Tuning a nanobody against a TPR domain

A tryptophan sits among the helices of this target, a MalT-like TPR region domain-containing protein from Bilateria, and a nanobody is modelled against it, the neighbouring helices and a trailing loop. Nothing here is measured: structures and binding effects alike are computational predictions.

Target: MYNLVHNFIRTLSLAEELGDAAVEAQACYSLGNTYTLLREYRVAEEYHARHLAAARRLQDRVGEGRACWSLGNAHAALGNHEKALYFANEHYNISKEVSFVQDGAPVA

Starting nanobody: EVQLVESGGGLVQAGGSLRLFCAASGFTFSDYMMAWLRQAPGKRREWVALIFTAGITVYADSVKDRFTISRDNAKNTVSLQMNSLKPEDTAIYFCARDKYFTGPLWGQGTQVTVSS

Here is the predicted structure of the unmutated complex.
């Protein structure tokens, strides 16, 4: 876990230096998920917010959905009910726009 | 192995009520957003109601104020209270889970039929 975090932070620093929004988005997504597993929800929220911003710059609507799902979860864990509801609704709207349900599967 | 087992479906007259249940096993239930999907004859499978890990809910416009989703993390169950049922609510209803917006995984479903 510690070595993974260091590698993602190094990758994020390089992506920011080079202006590579796609690598920035992937690094922020990975860091946000890692800090969620560590139950560090304030740190996770910061990375998920950066992921959302990067996904918007890339016009990656699926990435925006992932960020909104994660932000809703993080804000709910932090007790930020109004923000949690905002992102839950954004996730729902994005899921309809990209036909997210059609990408699902039945249990094996 | 992951299991999502729906129950509580049946035939009901318009205006009536039903309560659906979903028993979940094989995963850390409290980590997942849970949902009900439905598929009417000849239509695509669609969201009905979502409930996030901390209990925040979102509803499709067509069911808002008539349906209520709830979860019990201690029992690993999800329920859907359906009131004021209409013939257009006729569908197979699926219990589903999702985490990180990666695609819902759903059970075998339970049939709800609303007669006029």
């Amino acid at each position: 876990m510690y070595n993974l975090v260091h590698n993602f932070i190094r990758t994020l620093s390089l992506a920011e230096e080079l202006g590579d929004a796609a690598v920035e988005a992937q690094a922020c997504y990975s860091l946000g998920n890692t800090y969620t597993l560590l139950r560090e929800y304030r740190v996770a929220e910061e990375y998920h917010a950066r992921h959302l911003a990067a996904a918007r710059r890339l016009q990656d609507r699926v990435g925006e959905g992932r960020a909104c799902w994660s932000l809703g979860n993080a804000h709910a864990a932090l007790g930020n009910h109004e923000k949690a509801l905002y992102f839950a609704n954004e996730h729902y709207n994005i899921s309809k726009e990209v036909s997210f349900v059609q990408d699902g599967a039945p249990v094996a | 192995e992951v299991q999502l087992v729906e129950s509580g479906g049946g035939l009901v007259q318009a205006g009536g009520s039903l309560r659906l249940f979903c028993a979940a096993s094989g995963f850390t239930f409290s980590d997942y957003m849970m949902a009900w999907l439905r598929q009417a004859p000849g239509k695509r499978r669609e969201w009905v109601a979502l409930i996030f890990t901390a209990g925040i809910t979102v509803y499709a416009d067509s069911v808002k104020d008539r349906f209520t989703i709830s979860r019990d993390n201690a029992k690993n169950t999800v329920s859907l209270q359906m009131n004021s049922l209409k013939p257009e609510d006729t569908a197979i209803y699926f219990c589903a889970r999702d985490k990180y917006f990666t695609g819902p995984l759903w059970g075998q479903g339970t049939q709800v039929t609303v007669s006029s």

Numbering runs sequentially along each chain, not by an antibody scheme. The nanobody's CDR2 lies along the target's A84 to Y92, CDR3 reaches from the tryptophan, W69, to the loop, and framework residues meet the target's F100 to V107. Each design mutates the best nanobody so far, the incumbent.

The first design is D31I/I56M. In CDR1, D31 only grazes the target's W69, while I56 in CDR2 rests on its A84 and L85. Once these mutations are made, the predicted interaction is severely undermined. No reliable pose emerges, so there are no new contacts to inspect, and neither mutation can be blamed alone.

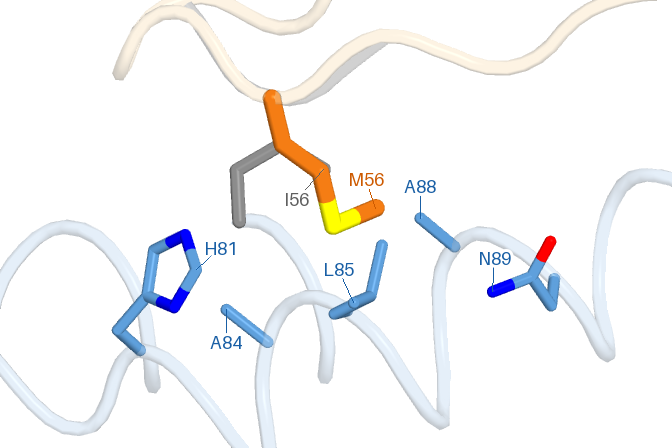
I56M overlaid on the earlier pose near target A84 and L85, with the old side chain gray, the new one orange and the target's residues blue. The close-ups each come from a single predicted structure, whose polar contacts are dashed; the text goes by what most predictions agree on, which may be fewer bonds.

F52Y/T53P changes two neighbours in CDR2. F52 packs against the target's W69, A88 and H91, and T53 hydrogen-bonds to its N73. The variant shows better predicted binding and becomes the incumbent. Y52 lies against the target's G72, N73 and A88 and hydrogen-bonds to H91, while P53 only brushes N73. Tyrosine keeps the ring and adds a polar anchor, and proline may stiffen the loop, but their contributions are not separated.

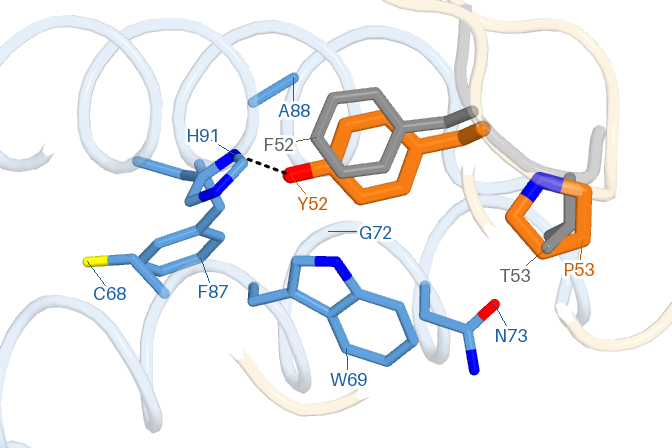
F52Y/T53P beside target W69, N73, A88 and H91.

In V58I/Y100D, CDR2's V58 starts against the target's A88 and Y92, and CDR3's Y100 against its N33 and W69. The variant's affinity is estimated to be higher than the incumbent's, and both mutations are carried forward. I58 additionally reaches the target's N89, and D100 makes a backbone hydrogen bond with its R66. The nanobody's Y52 gains a hydrogen bond to the target's A88 backbone and P53 settles on W69, though A54 leaves the target's A76. Isoleucine's extra carbon may fill space along the helix, and an acid near arginine is plausibly favorable.

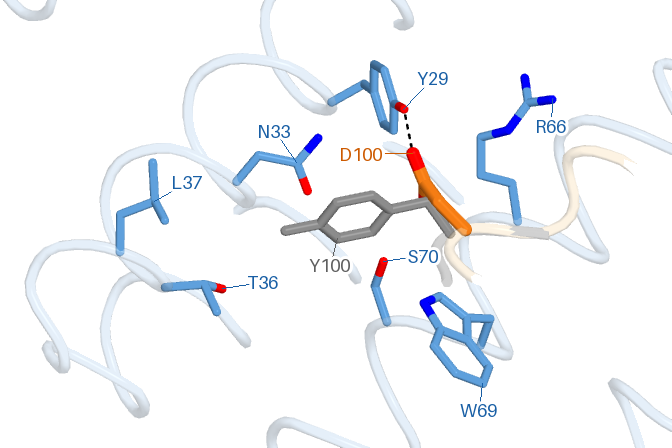
Y100D near target N33, R66 and W69.

F101Y/P104A alters CDR3. F101 nestles among the target's V62, G65, R66, H91, S95, V98 and F100. P104 touches the target's F100, V101 and G104 and pairs backbone to backbone with its A105. With these mutations, the modelled interaction is greatly weakened. Y101 hydrogen-bonds to the backbone of the target's H91 and S95 but loses V62, V98 and F100, and A104 retains only the backbone pairing. The new hydrogen bonds apparently cannot repay the nonpolar packing lost at both positions.

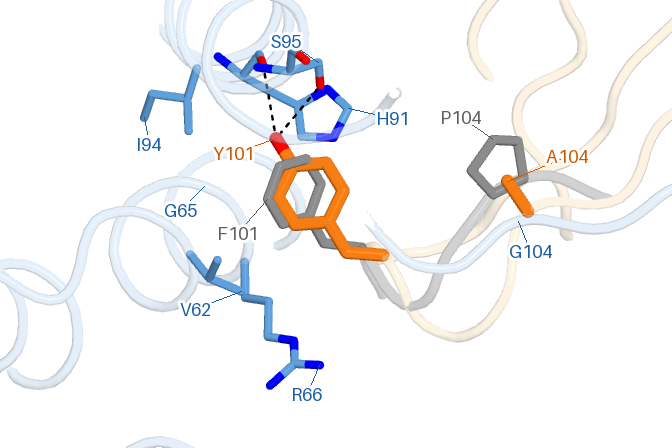
F101Y/P104A with target V62, R66, H91, S95 and G104.

D100Y/P104K restores the tyrosine where D100 bonds to the target's R66, and replaces the proline lying on its F100, V101 and G104. The variant shows poorer predicted binding. Y100 packs on the target's N33, T36 and W69, while K104 still touches F100 and V101 and hydrogen-bonds to the backbone of F100 and D103. However, the R66 bond at position 100 disappears, as does the one from the nanobody's Y52 to the target's A88. Those losses, or a charge placed on a nonpolar patch, may outweigh the gains.

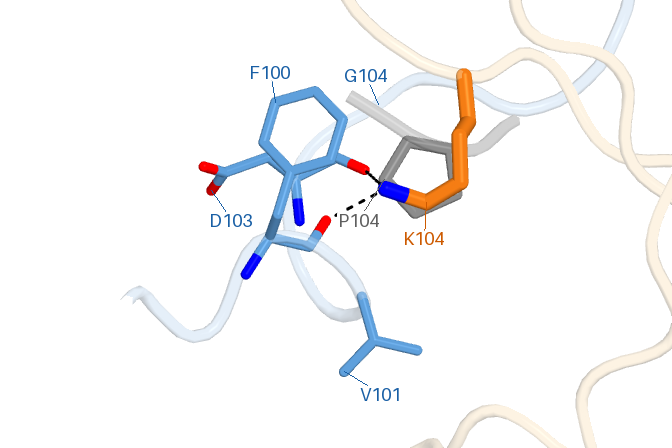
P104K beside target F100, V101 and D103.

Next comes Y52R/D100L. In the incumbent, Y52 packs on the target's W69, A88 and H91 and hydrogen-bonds to the latter two, while D100 bonds to its R66. Affinity is estimated to be far lower than the incumbent's, and the model cannot place the variant confidently. Flexible, charged arginine is probably a poor substitute for a flat ring, though the leucine may also contribute.

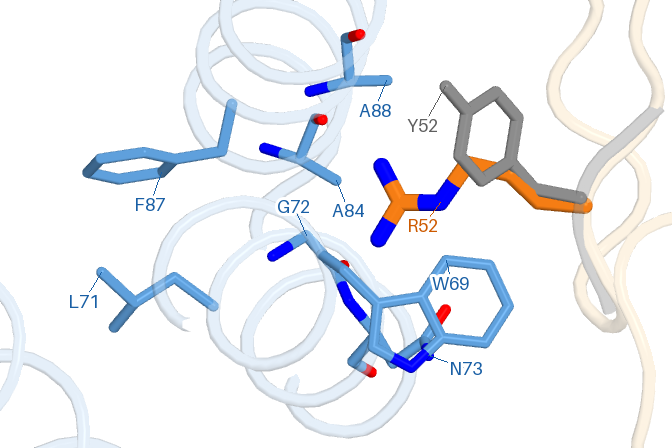
Y52R overlaid on the earlier pose near target W69, N73 and A88.

Y52G/I56T removes the side chain that spans the target's W69, A88 and H91, and makes the residue on its A84 and L85 smaller and more polar. Once this is done, the computed interaction is badly undermined, with no dependable pose. Both mutations take nonpolar surface from CDR2, which likely loosens its hold on the helices.

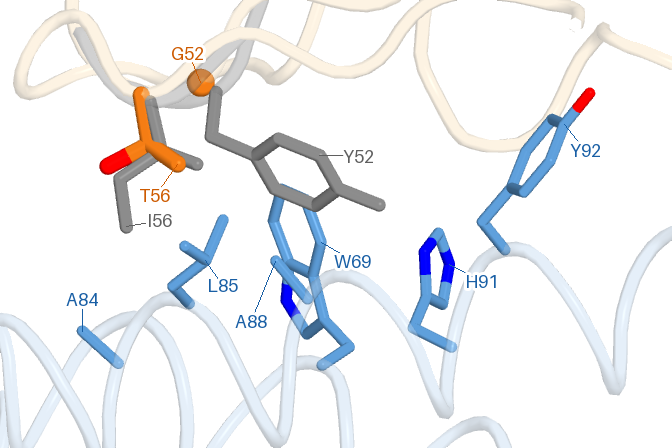
Y52G/I56T overlaid on the earlier pose near target W69, A84, L85 and A88.

L50V/Y52M shortens the CDR2 leucine touching the target's Y92 and puts methionine in place of the ring beside its W69 and H91. The variant shows much poorer predicted binding and finds no convincing pose. Both replacements are hydrophobic, which suggests that greasiness alone is not enough here, but the pair does not reveal which one matters.

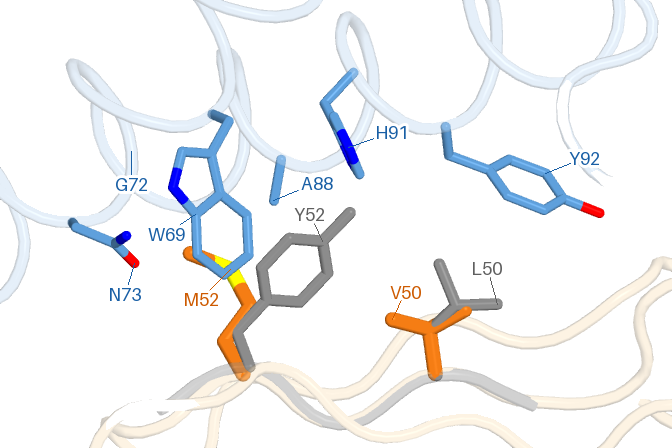
L50V/Y52M overlaid on the earlier pose near target W69, H91 and Y92.

Y52M alone tests the tyrosine's contacts with the target's W69, A88 and H91 while leaving L50 intact. Its affinity is estimated to be far below the incumbent's, again without a trustworthy pose. This single mutation is therefore sufficient for the drop. Because phenylalanine supports a pose in the starting nanobody, the missing ring is a likelier cause than the missing hydroxyl.

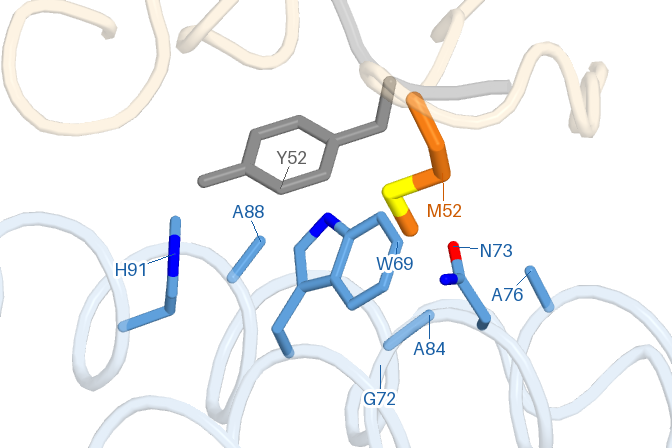
Y52M near target W69, A88 and H91.

Y52S/Y59W exchanges the same ring for a small side chain with a hydroxyl, and enlarges CDR2's Y59, which scarcely meets the target's Y92. With both in place, the predicted interaction is sharply weakened and the placement becomes uncertain. Serine is probably too short to reproduce tyrosine's packing or hydrogen bonds. The tryptophan's own effect is unknown.

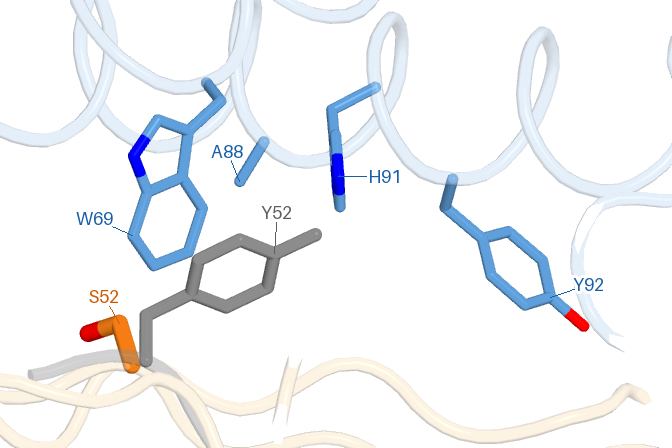
Y52S overlaid on the earlier pose near target W69, A88 and H91.

P53L/F101H replaces the proline on the target's W69 and N73 and the phenylalanine in the pocket between its V62 and F100. The variant shows much poorer modelled binding. L53 keeps W69 but loses N73. H101 hydrogen-bonds to the target's H91 but no longer reaches V98, and the nanobody's framework W47 loses its hydrogen bond to the target's S95. A smaller, more polar ring may suit the pocket less well, although losing the proline could matter too.

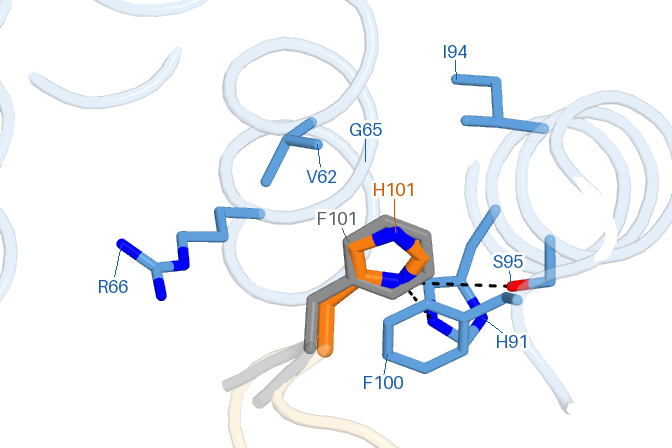
F101H among target V62, R66, H91, S95 and F100.

Y52I/Y59F puts a branched side chain where tyrosine meets the target's W69, A88 and H91, and removes the hydroxyl from Y59, at the fringe of its Y92. Affinity is estimated to fall far short of the incumbent's, and no pose is credible. The result fits a need for an aromatic ring at 52, though Y59F is not tested separately.

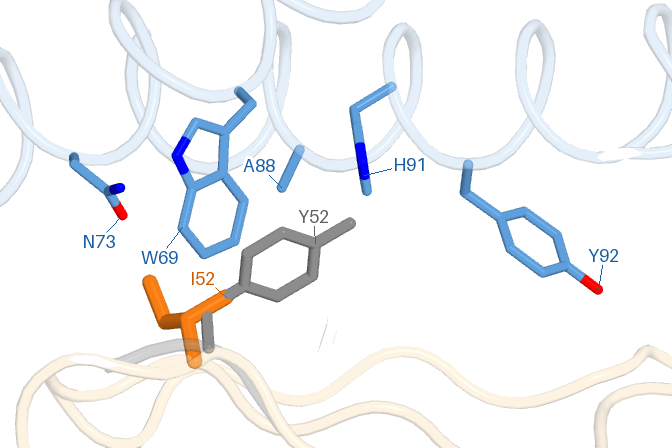
Y52I overlaid on the earlier pose near target W69, A88 and H91.

A54V/L105I enlarges a CDR2 alanine that just skims the target's A76 and reshapes a CDR3 leucine lying on its A105 and V107. Once these mutations are made, the predicted interaction is strongly undermined. V54 now packs on A76, but I105 keeps only V107, and the nanobody's D98 loses the target's F100. Branching next to the backbone may disturb CDR3, yet these modest contact changes hardly explain so large a drop.

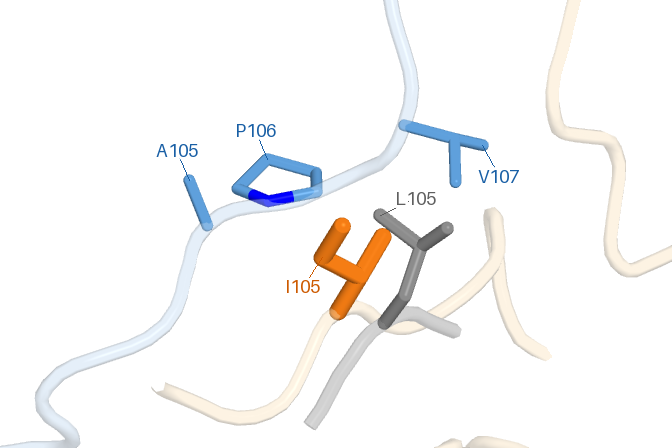
L105I beside target A105, P106 and V107.

P104L changes only the CDR3 proline that touches the target's F100, V101 and G104 and pairs with its A105 backbone. The variant shows better predicted binding and takes over as incumbent. L104 keeps F100, V101 and the backbone pairing while giving up G104. No new partner explains the gain, but leucine may cover the two hydrophobic side chains more snugly, or let the backbone relax.

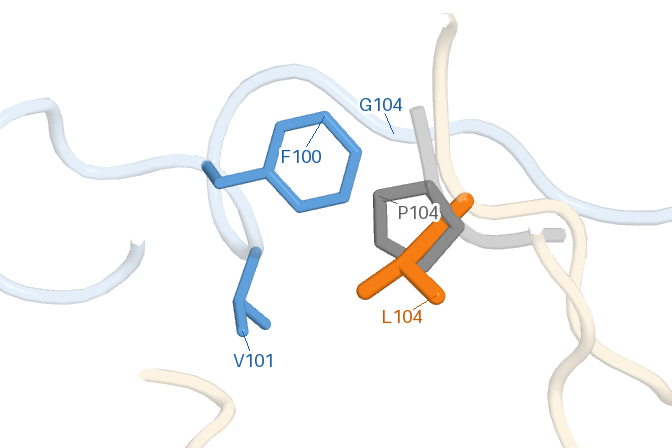
P104L beside target F100, V101 and G104.

L104S/L105Q makes two CDR3 leucines polar. L104 lies on the target's F100 and V101, and L105 now rests on its P106 and V107. The variant's affinity is estimated to be far lower than the incumbent's, with no well-defined pose. All four partners are nonpolar, so serine and glutamine probably give up hydrophobic burial for little in return.

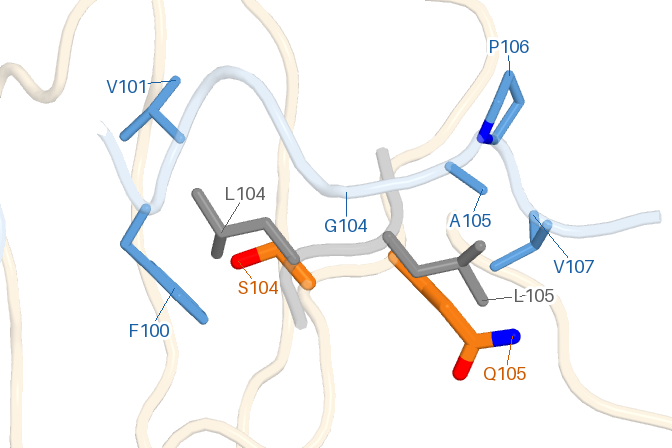
L104S/L105Q along target F100, V101, P106 and V107.

T102N alters a CDR3 residue in only glancing contact with the target's R66 and F100. Once it is made, the predicted interaction is about the same, and the incumbent stays. N102 remains just as peripheral, and a new hydrogen bond from the nanobody's R44 to the target's S99 brings no clear benefit. This position seems to tolerate an exchange of small polar residues.

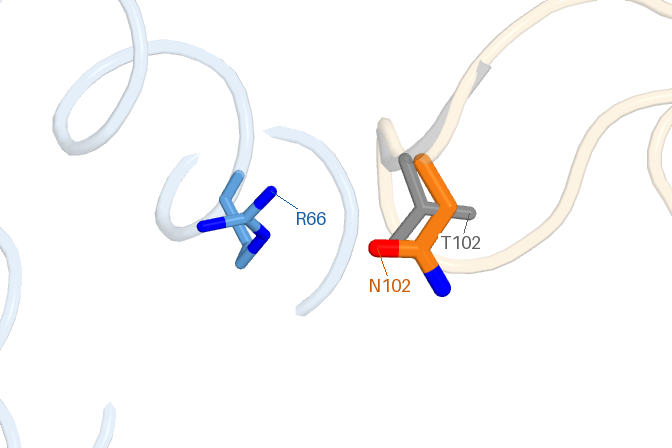
T102N near target R66.

D98Y/F101Y introduces two tyrosines into CDR3. D98 touches the target's F100, and F101 fills the pocket, whose contacts now include the target's I94. The variant shows far poorer predicted binding and cannot be positioned with confidence. The hydroxyl at 101 may fit badly in that pocket, as the earlier F101Y design also suggests, but added bulk at 98 could contribute.

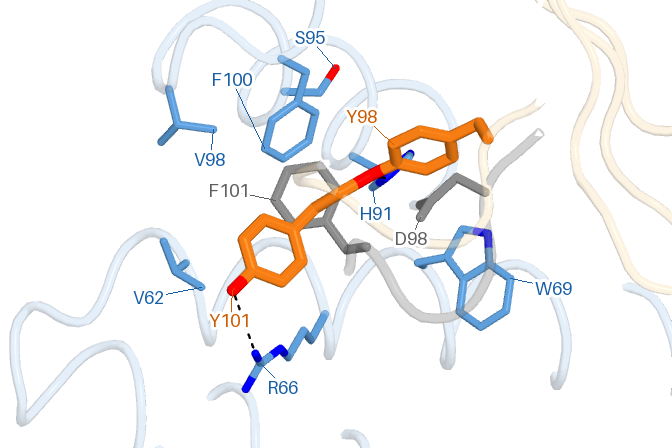
D98Y/F101Y near target V62, R66, H91, V98 and F100.

L104K puts a charge in place of the leucine on the target's F100 and V101. Affinity is estimated to be far lower than the incumbent's. K104 touches F100 and hydrogen-bonds to its backbone, but loses V101 and the pairing with the target's A105. The nanobody's P53, I56 and D98 also lose the target's N73, L85 and F100, respectively. This single mutation suggests that position 104 needs nonpolar coverage, and that disturbing it shifts the wider interface.

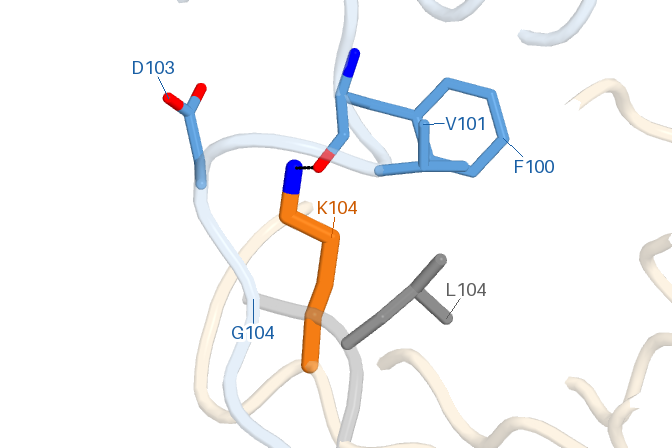
L104K beside target F100, V101 and D103.

The best design overall carries F52Y/T53P/V58I/Y100D/P104L. It is predicted to bind far better than the starting nanobody, with a confidently modelled interface.

Final nanobody: EVQLVESGGGLVQAGGSLRLFCAASGFTFSDYMMAWLRQAPGKRREWVALIYPAGITIYADSVKDRFTISRDNAKNTVSLQMNSLKPEDTAIYFCARDKDFTGLLWGQGTQVTVSS

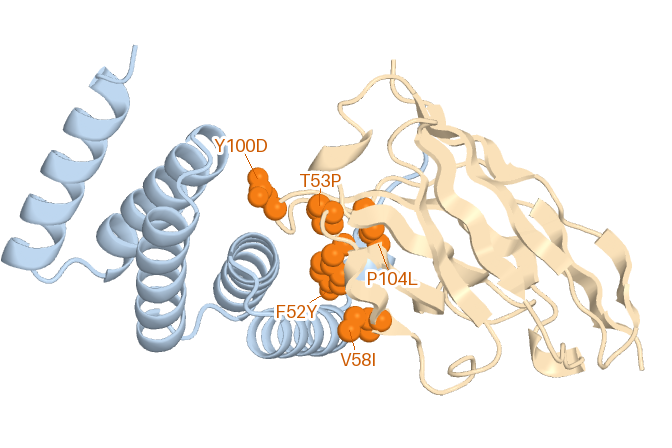
The final complex, with the target pale blue, the nanobody pale orange and the side chains that differ from the start as orange spheres.

The predictions favor a binder that holds the target's helices with two aromatic rings and its loop with hydrophobic side chains. Position 52 wants a ring against the target's W69, A88 and H91, with tyrosine able to add hydrogen bonds. Position 101 is best left as phenylalanine, in the pocket lined by the target's V62, I94, V98 and F100. Leucine suits 104, over the target's F100 and V101, and stays at 105, over its P106 and V107. The binder's P53, I58 and D100 are favored too, although each arrives with a partner mutation. Its framework W47 and W106, never mutated, add packing and hydrogen bonds.

The predictions argue against nonaromatic residues at 52 and lysine at 104 and, less directly, against polar rings at 101 or polar residues across 104 and 105. Against this target, a new hydrogen bond looks worthwhile mainly when the nonpolar packing around it survives.